# Redesigning a minibinder against a BIM1-like protein

The target was a copper acquisition factor BIM1-like domain-containing protein from Hypocreales, possibly one domain of it.

Target sequence: MRSFIAIVALAGIASAHFRLKYPPTVGFEDDKEDTAPCGGFTPDLSKSDLPDFHTEGDAVAVRLSHPQSKWLFRVTTDPADDKSWEQIYPIVLQSGLGDFCLPALTVPDKYAGKKGVLSIVSSAVDGLLYQTAAVAVQAGSGLLAVLGGLWLL

Starting minibinder, 67 residues: QPEIKISLEMFNGGNVQVQVTDGDEVRFLNVDLRSKEIKKVLDKLIENPPEYEKYFDKLEKLVLEEQ

Backbone model:
Amino acid sequence: MRSFIAIVALAGIASAHFRLKYPPTVGFEDDKEDTAPCGGFTPDLSKSDLPDFHTEGDAVAVRLSHPQSKWLFRVTTDPADDKSWEQIYPIVLQSGLGDFCLPALTVPDKYAGKKGVLSIVSSAVDGLLYQTAAVAVQAGSGLLAVLGGLWLL
Amino acid sequence: QPEIKISLEMFNGGNVQVQVTDGDEVRFLNVDLRSKEIKKVLDKLIENPPEYEKYFDKLEKLVLEEQ
Repeated sequence: MRSFIAIVALAGIASAHFRLKYPPTVGFEDDKEDTAPCGGFTPDLSKSDLPDFHTEGDAVAVRLSHPQSKWLFRVTTDPADDKSWEQIYPIVLQSGLGDFCLPALTVPDKYAGKKGVLSIVSSAVDGLLYQTAAVAVQAGSGLLAVLGGLWLL
Repeated sequence: QPEIKISLEMFNGGNVQVQVTDGDEVRFLNVDLRSKEIKKVLDKLIENPPEYEKYFDKLEKLVLEEQ
């Protein structure tokens, strides 16, 4: 018999939020993730080494630590302007914790050639949580979208 | 009847992503095909698109009970 009273309840508390697995996050801090619009981080669009994100599709992967969440996918070129965010995918209801991969998320063509912020917002029992990636938006299709949405290992 | 699309994607570890688009609503589950009960219900979902909610709800319950 377990002498610790099945510390299962403590394991359930260890990681309550979500993580952006791909594209690379601008940043993650557990106690700041509820800070709109970018999870307590300021995306730097002046960088010369931003990952490409293709208008005809590239992958987005997240890891959910709650039993359920809704997902909102948004894009902007000016994250400081709260009216600039554009929803780019229908709201997704994920049931069951774990990974969710959207293998070919498209971005409107008007963003091609611009640097922008891709935002993923979760809505779960702990409220709204925010993760962002700073990307260079390019015309065309990404490698993962062409390969049919293989999971990133 | 709105267009119903059911998408399945196989990923590492034997997990299958089940995504259903019903008009402008999207629902998503990760399921483990090693479970014979899950595989049976998933087969019924695929075979019966107009009744997908019944089988998707059953899959959802099974997934959530394991968490």

The site centred on target residues Tyr89 to Pro103, where two strands flank a short loop. The binder's third strand paired with the target through backbone hydrogen bonds from Val26 and Phe28 to target Leu93 and Ser95. Its other two strands, second helix and tail added side-chain contacts.

All structures and binding effects described here were computed, and none was measured. Each variant made replacements in the best binder so far, the incumbent, and was compared with it.

## 1. E9K and L64Y

Given E9K and L64Y, predicted binding dropped sharply. In the starting design, Glu9 on the first strand only grazed target Gly148, while Leu64 on the second helix rested against target Pro67 and Gln68. The variant could not be placed reliably, so charge reversal and added bulk both remained possible causes.

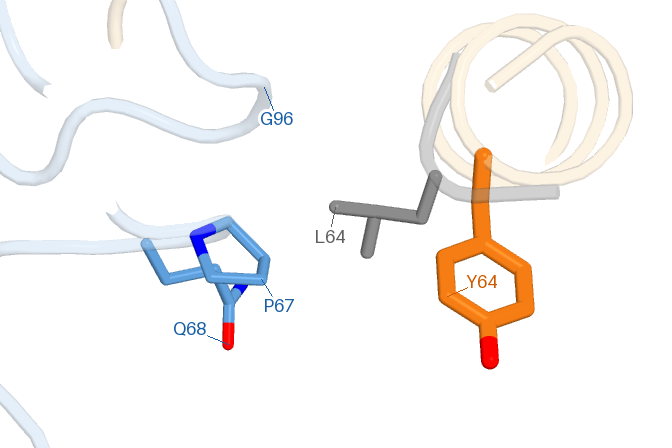
L64Y near target Pro67, Gln68 and Gly96, overlaid on the earlier pose, with the old side chain gray, the new one orange and target residues blue. In every panel, a dashed line is a polar contact in that particular model; the text goes by what most predictions agree on, which may be fewer bonds.

## 2. V26W, F28Y and Q67W

The predicted effect of V26W, F28Y and Q67W on binding was a reduction. Val26 had touched target Pro90 and Val92, Phe28 had lain against target Gln94 and Phe100, and the tail's Gln67 had hydrogen-bonded to the backbone of target Leu97. Larger side chains might have crowded the paired strands, but no dependable pose emerged to show it.

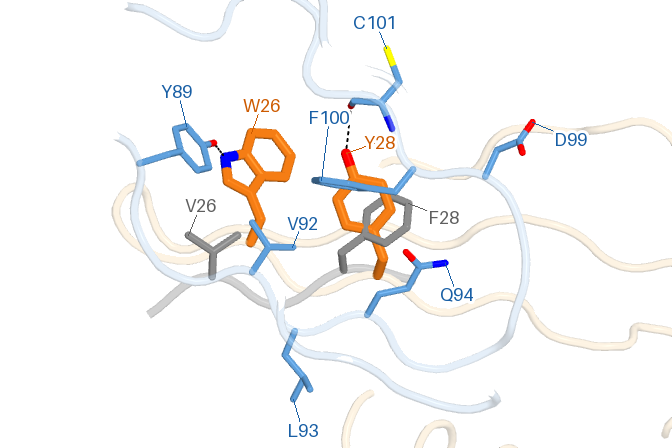
F28Y and V26W with target Tyr89, Val92, Gln94 and Phe100.

## 3. Q17I and V26M

Carrying Q17I and V26M, the modelled complex appeared less stable than the incumbent's. Isoleucine could not supply the hydrogen bond that Gln17, on the second strand, made to the backbone of target Cys101. Methionine was longer and more flexible than the valine beside target Pro90 and Val92. The new contacts were uncertain.

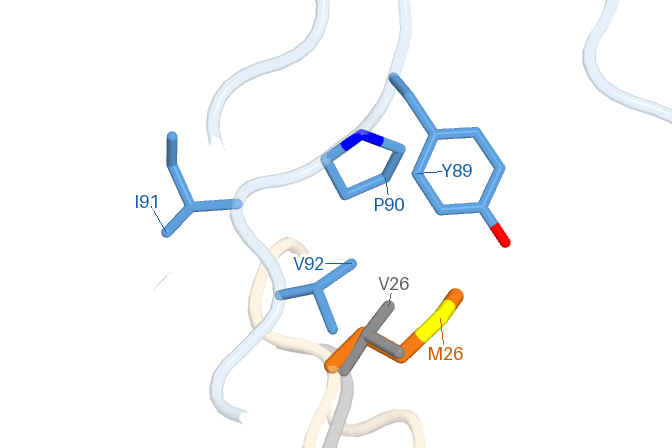
V26M beside target Tyr89, Pro90, Ile91 and Val92.

## 4. N30F and E60M

With N30F and E60M, the design was predicted to be a much weaker binder. Asn30 had hydrogen-bonded to the backbone of target Asp99, and Glu60, on the second helix, to target Ser95. Hydrophobic side chains were poor substitutes for such polar partners, a plausible explanation, although the variant had no trustworthy pose.

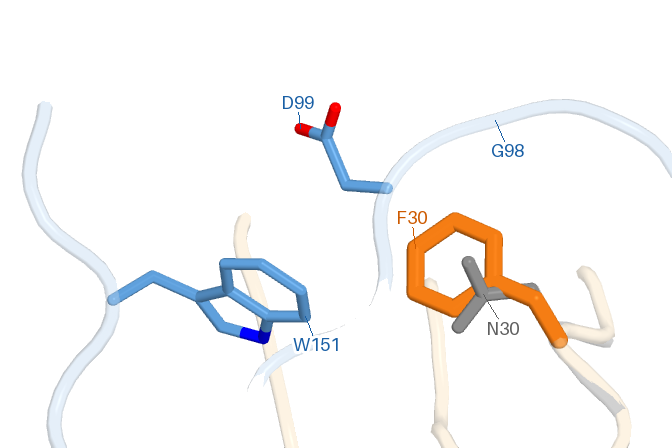
N30F overlaid on the earlier pose, near target Gly98, Asp99 and Trp151.

## 5. E9S and Q17I

Given E9S and Q17I, computed binding stayed about level. Ser9 only brushed target Asp99. Ile17 gave up the hydrogen bond to target Cys101 and leaned on target Phe100, while binder Asn30 gained a backbone bond with target Ser95. These exchanges may have balanced out. The tolerance of Q17I here cast suspicion on V26M in variant 3.

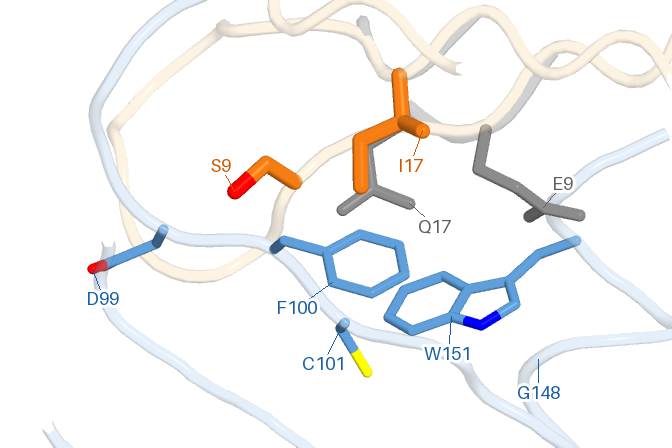
Q17I and E9S with target Asp99, Phe100, Cys101 and Gly148.

## 6. F11L and F28N

Judged against the incumbent, F11L and F28N reduced predicted binding. Phe11 on the first strand had touched target Leu150, and Phe28 had covered target Gln94 and Phe100. Polar asparagine may have been ill suited to lie against that aromatic ring, but the binder's position was unresolved and both phenylalanines had gone at once.

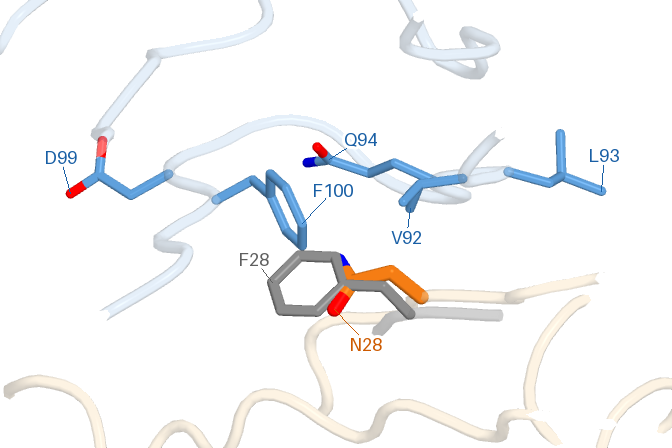
F28N among target Val92, Leu93, Gln94 and Phe100.

## 7. V26L and L64E

Carrying V26L and L64E, the complex appeared far less stable in the prediction. Leucine moved the branch point of residue 26 outward, perhaps spoiling its fit against target Pro90 and Val92. Glutamate put a charge where Leu64 had met target Pro67 and Gln68. Without a credible pose, neither explanation could be checked.

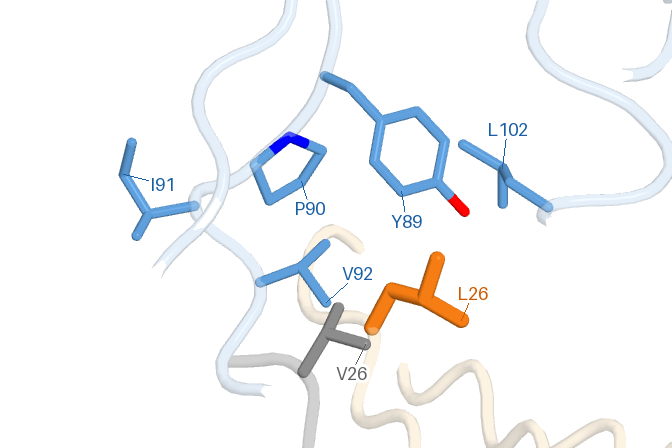
V26L near target Tyr89, Pro90, Val92 and Leu102.

## 8. F28Y and N30K

With F28Y and N30K, the design was expected to bind more weakly. Tyrosine added a hydroxyl to the ring beside target Phe100, and lysine replaced the short amide that had bonded to the backbone of target Asp99. A nearby acidic residue was evidently no guarantee that a positive charge would help, though the new arrangement remained unclear.

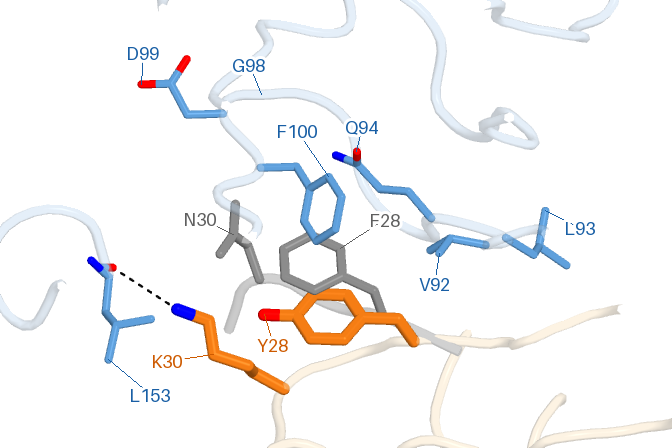
F28Y and N30K with target Gln94, Gly98, Asp99 and Phe100.

## 9. L29F and L64S

Given L29F and L64S, predicted binding fell. The third strand's Leu29, which had rested on target Ser95, became bulkier, while Leu64 lost most of the surface it had offered target Pro67 and Gln68. No reliable pose distinguished crowding from lost contact. The starting design remained the incumbent.

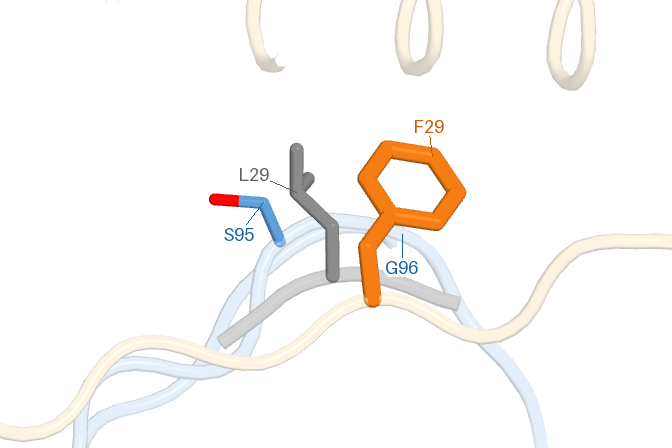
L29F beside target Ser95 and Gly96.

## 10. Q19M, T21R and K58E

The computed effect of Q19M, T21R and K58E on binding was a large improvement. On the second strand, Gln19 had hydrogen-bonded to target Tyr89, whereas Met19 settled against target Phe100. Thr21 had made no steady contact, but the longer Arg21 reached target Pro90. Helix position 58 stayed off the interface.

Covering the target's nonpolar rings with long, flexible side chains may have outweighed the lost hydrogen bond, although no replacement was tested alone. All three were carried forward.

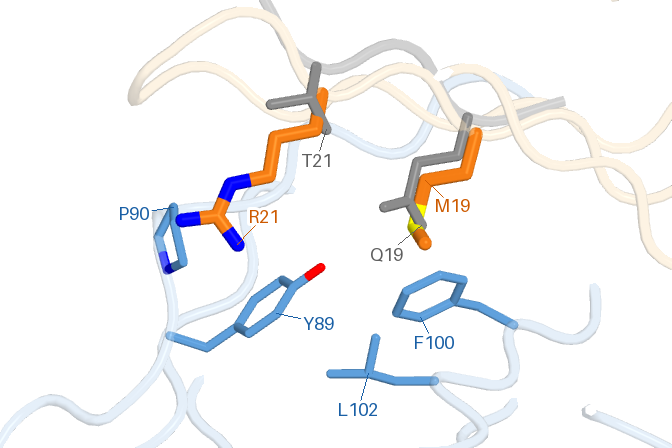
Q19M and T21R with target Tyr89, Pro90, Phe100 and Leu102.

## 11. K5E and F28A

Carrying K5E and F28A, the modelled complex appeared more stable than the incumbent's. Position 5, on the first strand, had no steady target contact before or after. Ala28 kept the backbone bonds to target Leu93 and Ser95 and still touched target Phe100, but no longer met target Gln94. Binder Leu64 also lost contact with target Gln68.

The lost contacts did not explain the gain. Possibly a small nonpolar side chain let the strands pair more comfortably. Both replacements entered the incumbent.

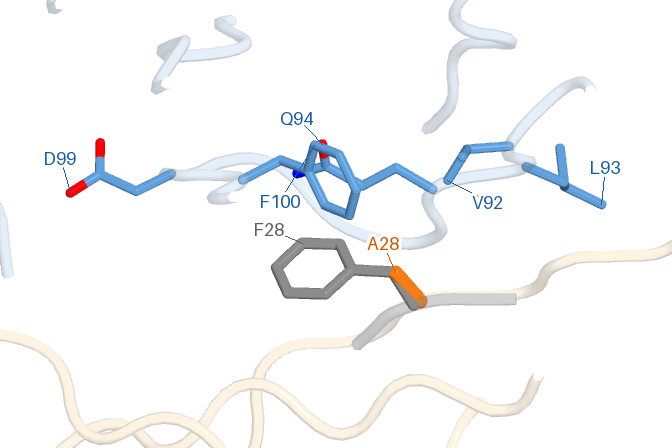
F28A among target Val92, Leu93, Gln94 and Phe100.

## 12. F11K and N12G

With F11K and N12G, predicted binding was much the same as the incumbent's. By now Phe11 lay against target Asp99 and Cys101, and Lys11 traded those contacts for a hydrogen bond to the backbone of Asp99, apparently an even exchange. Loop position 12 made no lasting contact as asparagine or glycine. Neither replacement was kept.

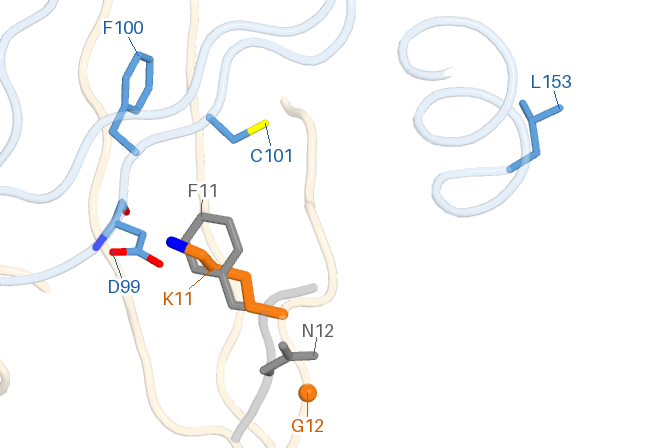
F11K and N12G near target Asp99, Phe100, Cys101 and Leu153.

## 13. F11K and A28F

Given F11K and A28F, computed binding dropped steeply. Lys11 bonded to the backbone of target Asp99 as before. Phe28 kept the strand pairing and regained target Gln94, and binder Leu64 again touched target Gln68.

Because F11K had been tolerated alongside N12G, the restored phenylalanine was the likelier cause. The contacts did not reveal why, but having more of them had not meant a better prediction.

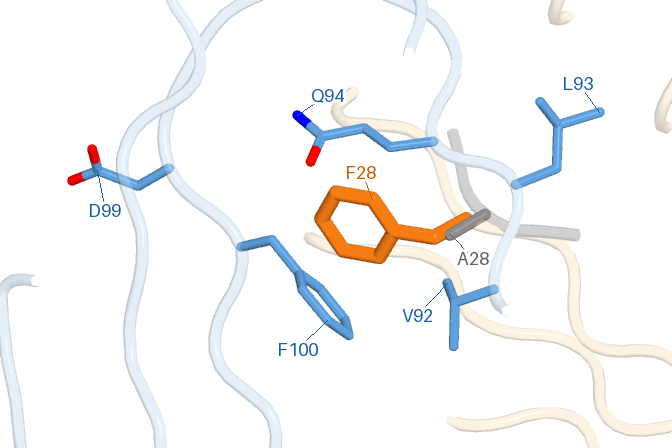
A28F with target Val92, Leu93, Gln94 and Phe100.

## 14. E9I and E25V

E9I and E25V improved predicted binding over the incumbent. Glu9 had only skimmed target Pro103 and Gly149, whereas Ile9 sat against Pro103, a suitable nonpolar partner. Position 25 on the third strand had no steady contact in either form, but its neighbour Val26 gained one with target Tyr89. Isoleucine and valine both favor strands, so they may also have steadied the binder's sheet. Both were retained, with the credit undivided.

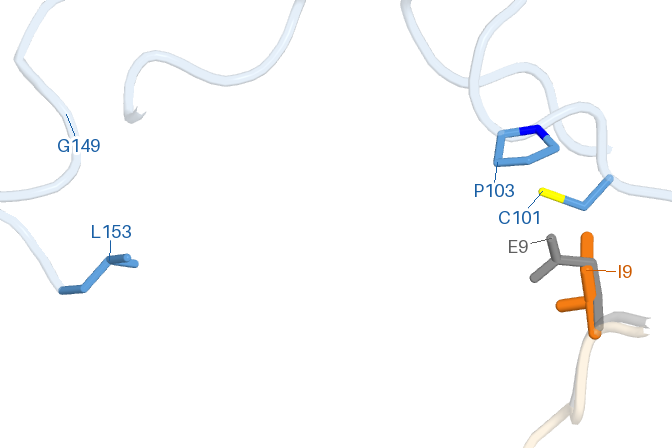
E9I near target Cys101, Pro103, Gly149 and Leu153.

## 15. F11H and R21Q

Carrying F11H and R21Q, the computed complex appeared less stable. His11 kept contact with target Asp99 but lost target Cys101. Gln21 hydrogen-bonded to target Tyr89 instead of lying on target Pro90 as arginine had. New contacts from binder Ala28 and Asn30 to target Gln94, Ser95 and Gly96 did not compensate. As variant 10 had suggested, nonpolar coverage seemed worth more than a bond to Tyr89.

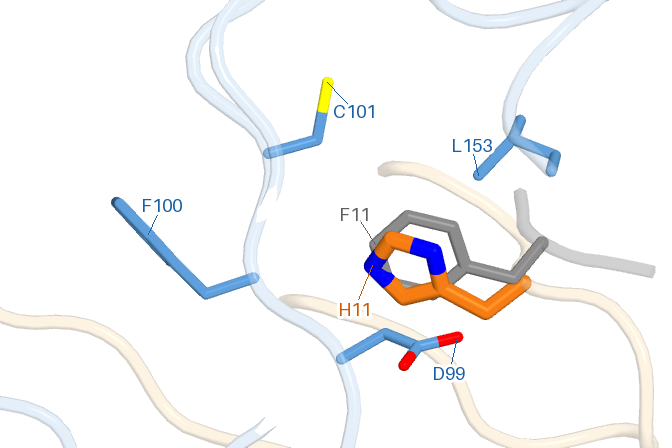
F11H beside target Asp99, Phe100 and Cys101.

## 16. I9T and V26A

With I9T and V26A, the design was probably a weaker binder, according to the prediction. Thr9 made only glancing contact with target Pro103. Ala26 still touched target Val92 and added a backbone bond with target Ile91, but lost target Tyr89 and Pro90. Both replacements removed hydrophobic surface, which plausibly accounted for the decline.

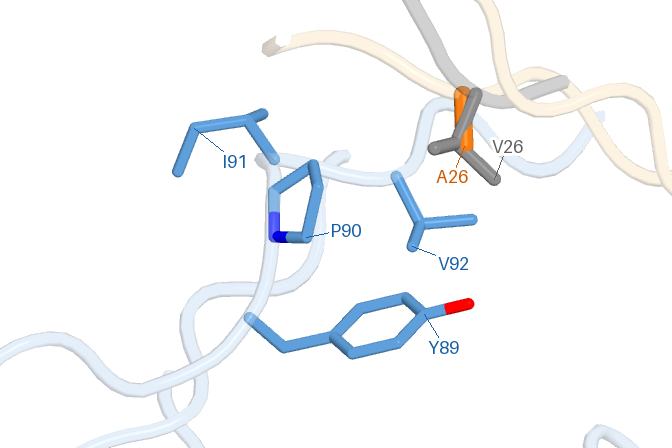
V26A with target Tyr89, Pro90, Ile91 and Val92.

## 17. M19L, R27L and L29Q

Given M19L, R27L and L29Q, predicted binding fell greatly. Met19 had spanned target Phe100 and Leu102, Arg27 on the third strand had grazed target Leu93, and Leu29 had rested on target Ser95. Branched leucine may have fitted less well than methionine, but the variant could not be positioned with confidence and the cause stayed open.

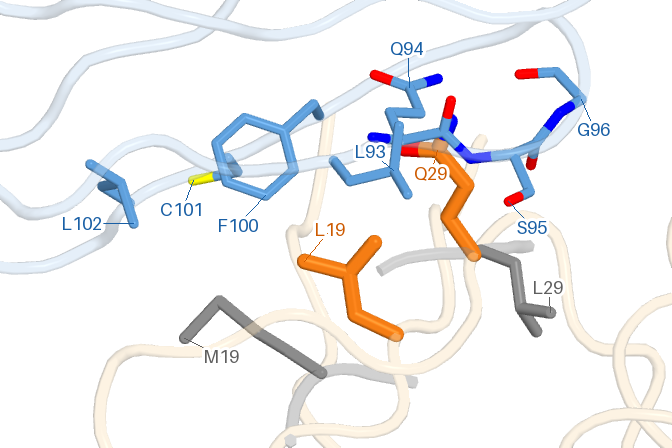
M19L and L29Q overlaid on the earlier pose, with target Ser95, Phe100 and Leu102.

## The final design

The best design was variant 14, carrying K5E, E9I, Q19M, T21R, E25V, F28A and K58E. It was predicted to bind far better than the start, with a confidently modelled interface.

Final sequence: QPEIEISLIMFNGGNVQVMVRDGDVVRALNVDLRSKEIKKVLDKLIENPPEYEKYFDELEKLVLEEQ

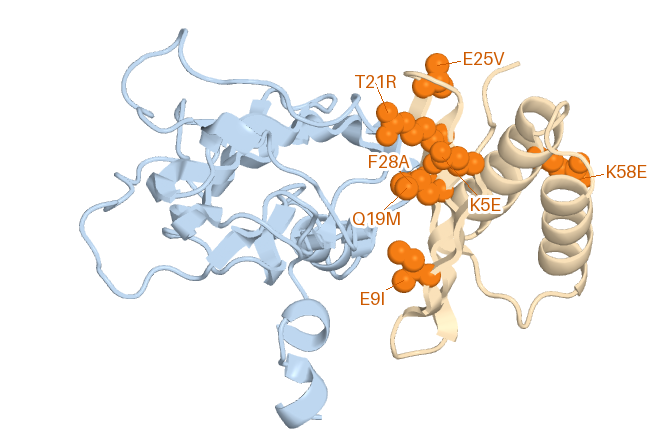
The whole final complex, with the target pale blue, the binder pale orange and side chains that differ from the start as orange spheres.

## What this target wants

The predictions favored a binder strand paired with target Leu93 and Ser95 through the backbones of positions 26 and 28. At 28 they favored small, nonpolar alanine, while aromatic residues and asparagine fared worse. At 26 they favored valine against target Tyr89, Pro90 and Val92, since every larger or smaller substitute appeared in a losing variant.

Around this core, they favored nonpolar coverage of the target: binder Ile9 on Pro103, Met19 on Phe100 and Leu102, and the long side chain of Arg21 on Pro90. Binder Leu29 rested on target Ser95, while binder Asn30 and Glu60 hydrogen-bonded to target Asp99 and Ser95, respectively. Binder Phe11 and Gln17 met target Cys101 but seemed more forgiving, tolerating lysine and isoleucine, respectively.

Since replacements always came in groups, these preferences were inferences. Overall, the predictions argued against adding bulk along the paired strand, making both positions 30 and 60 hydrophobic, or giving up nonpolar contact for a hydrogen bond to target Tyr89.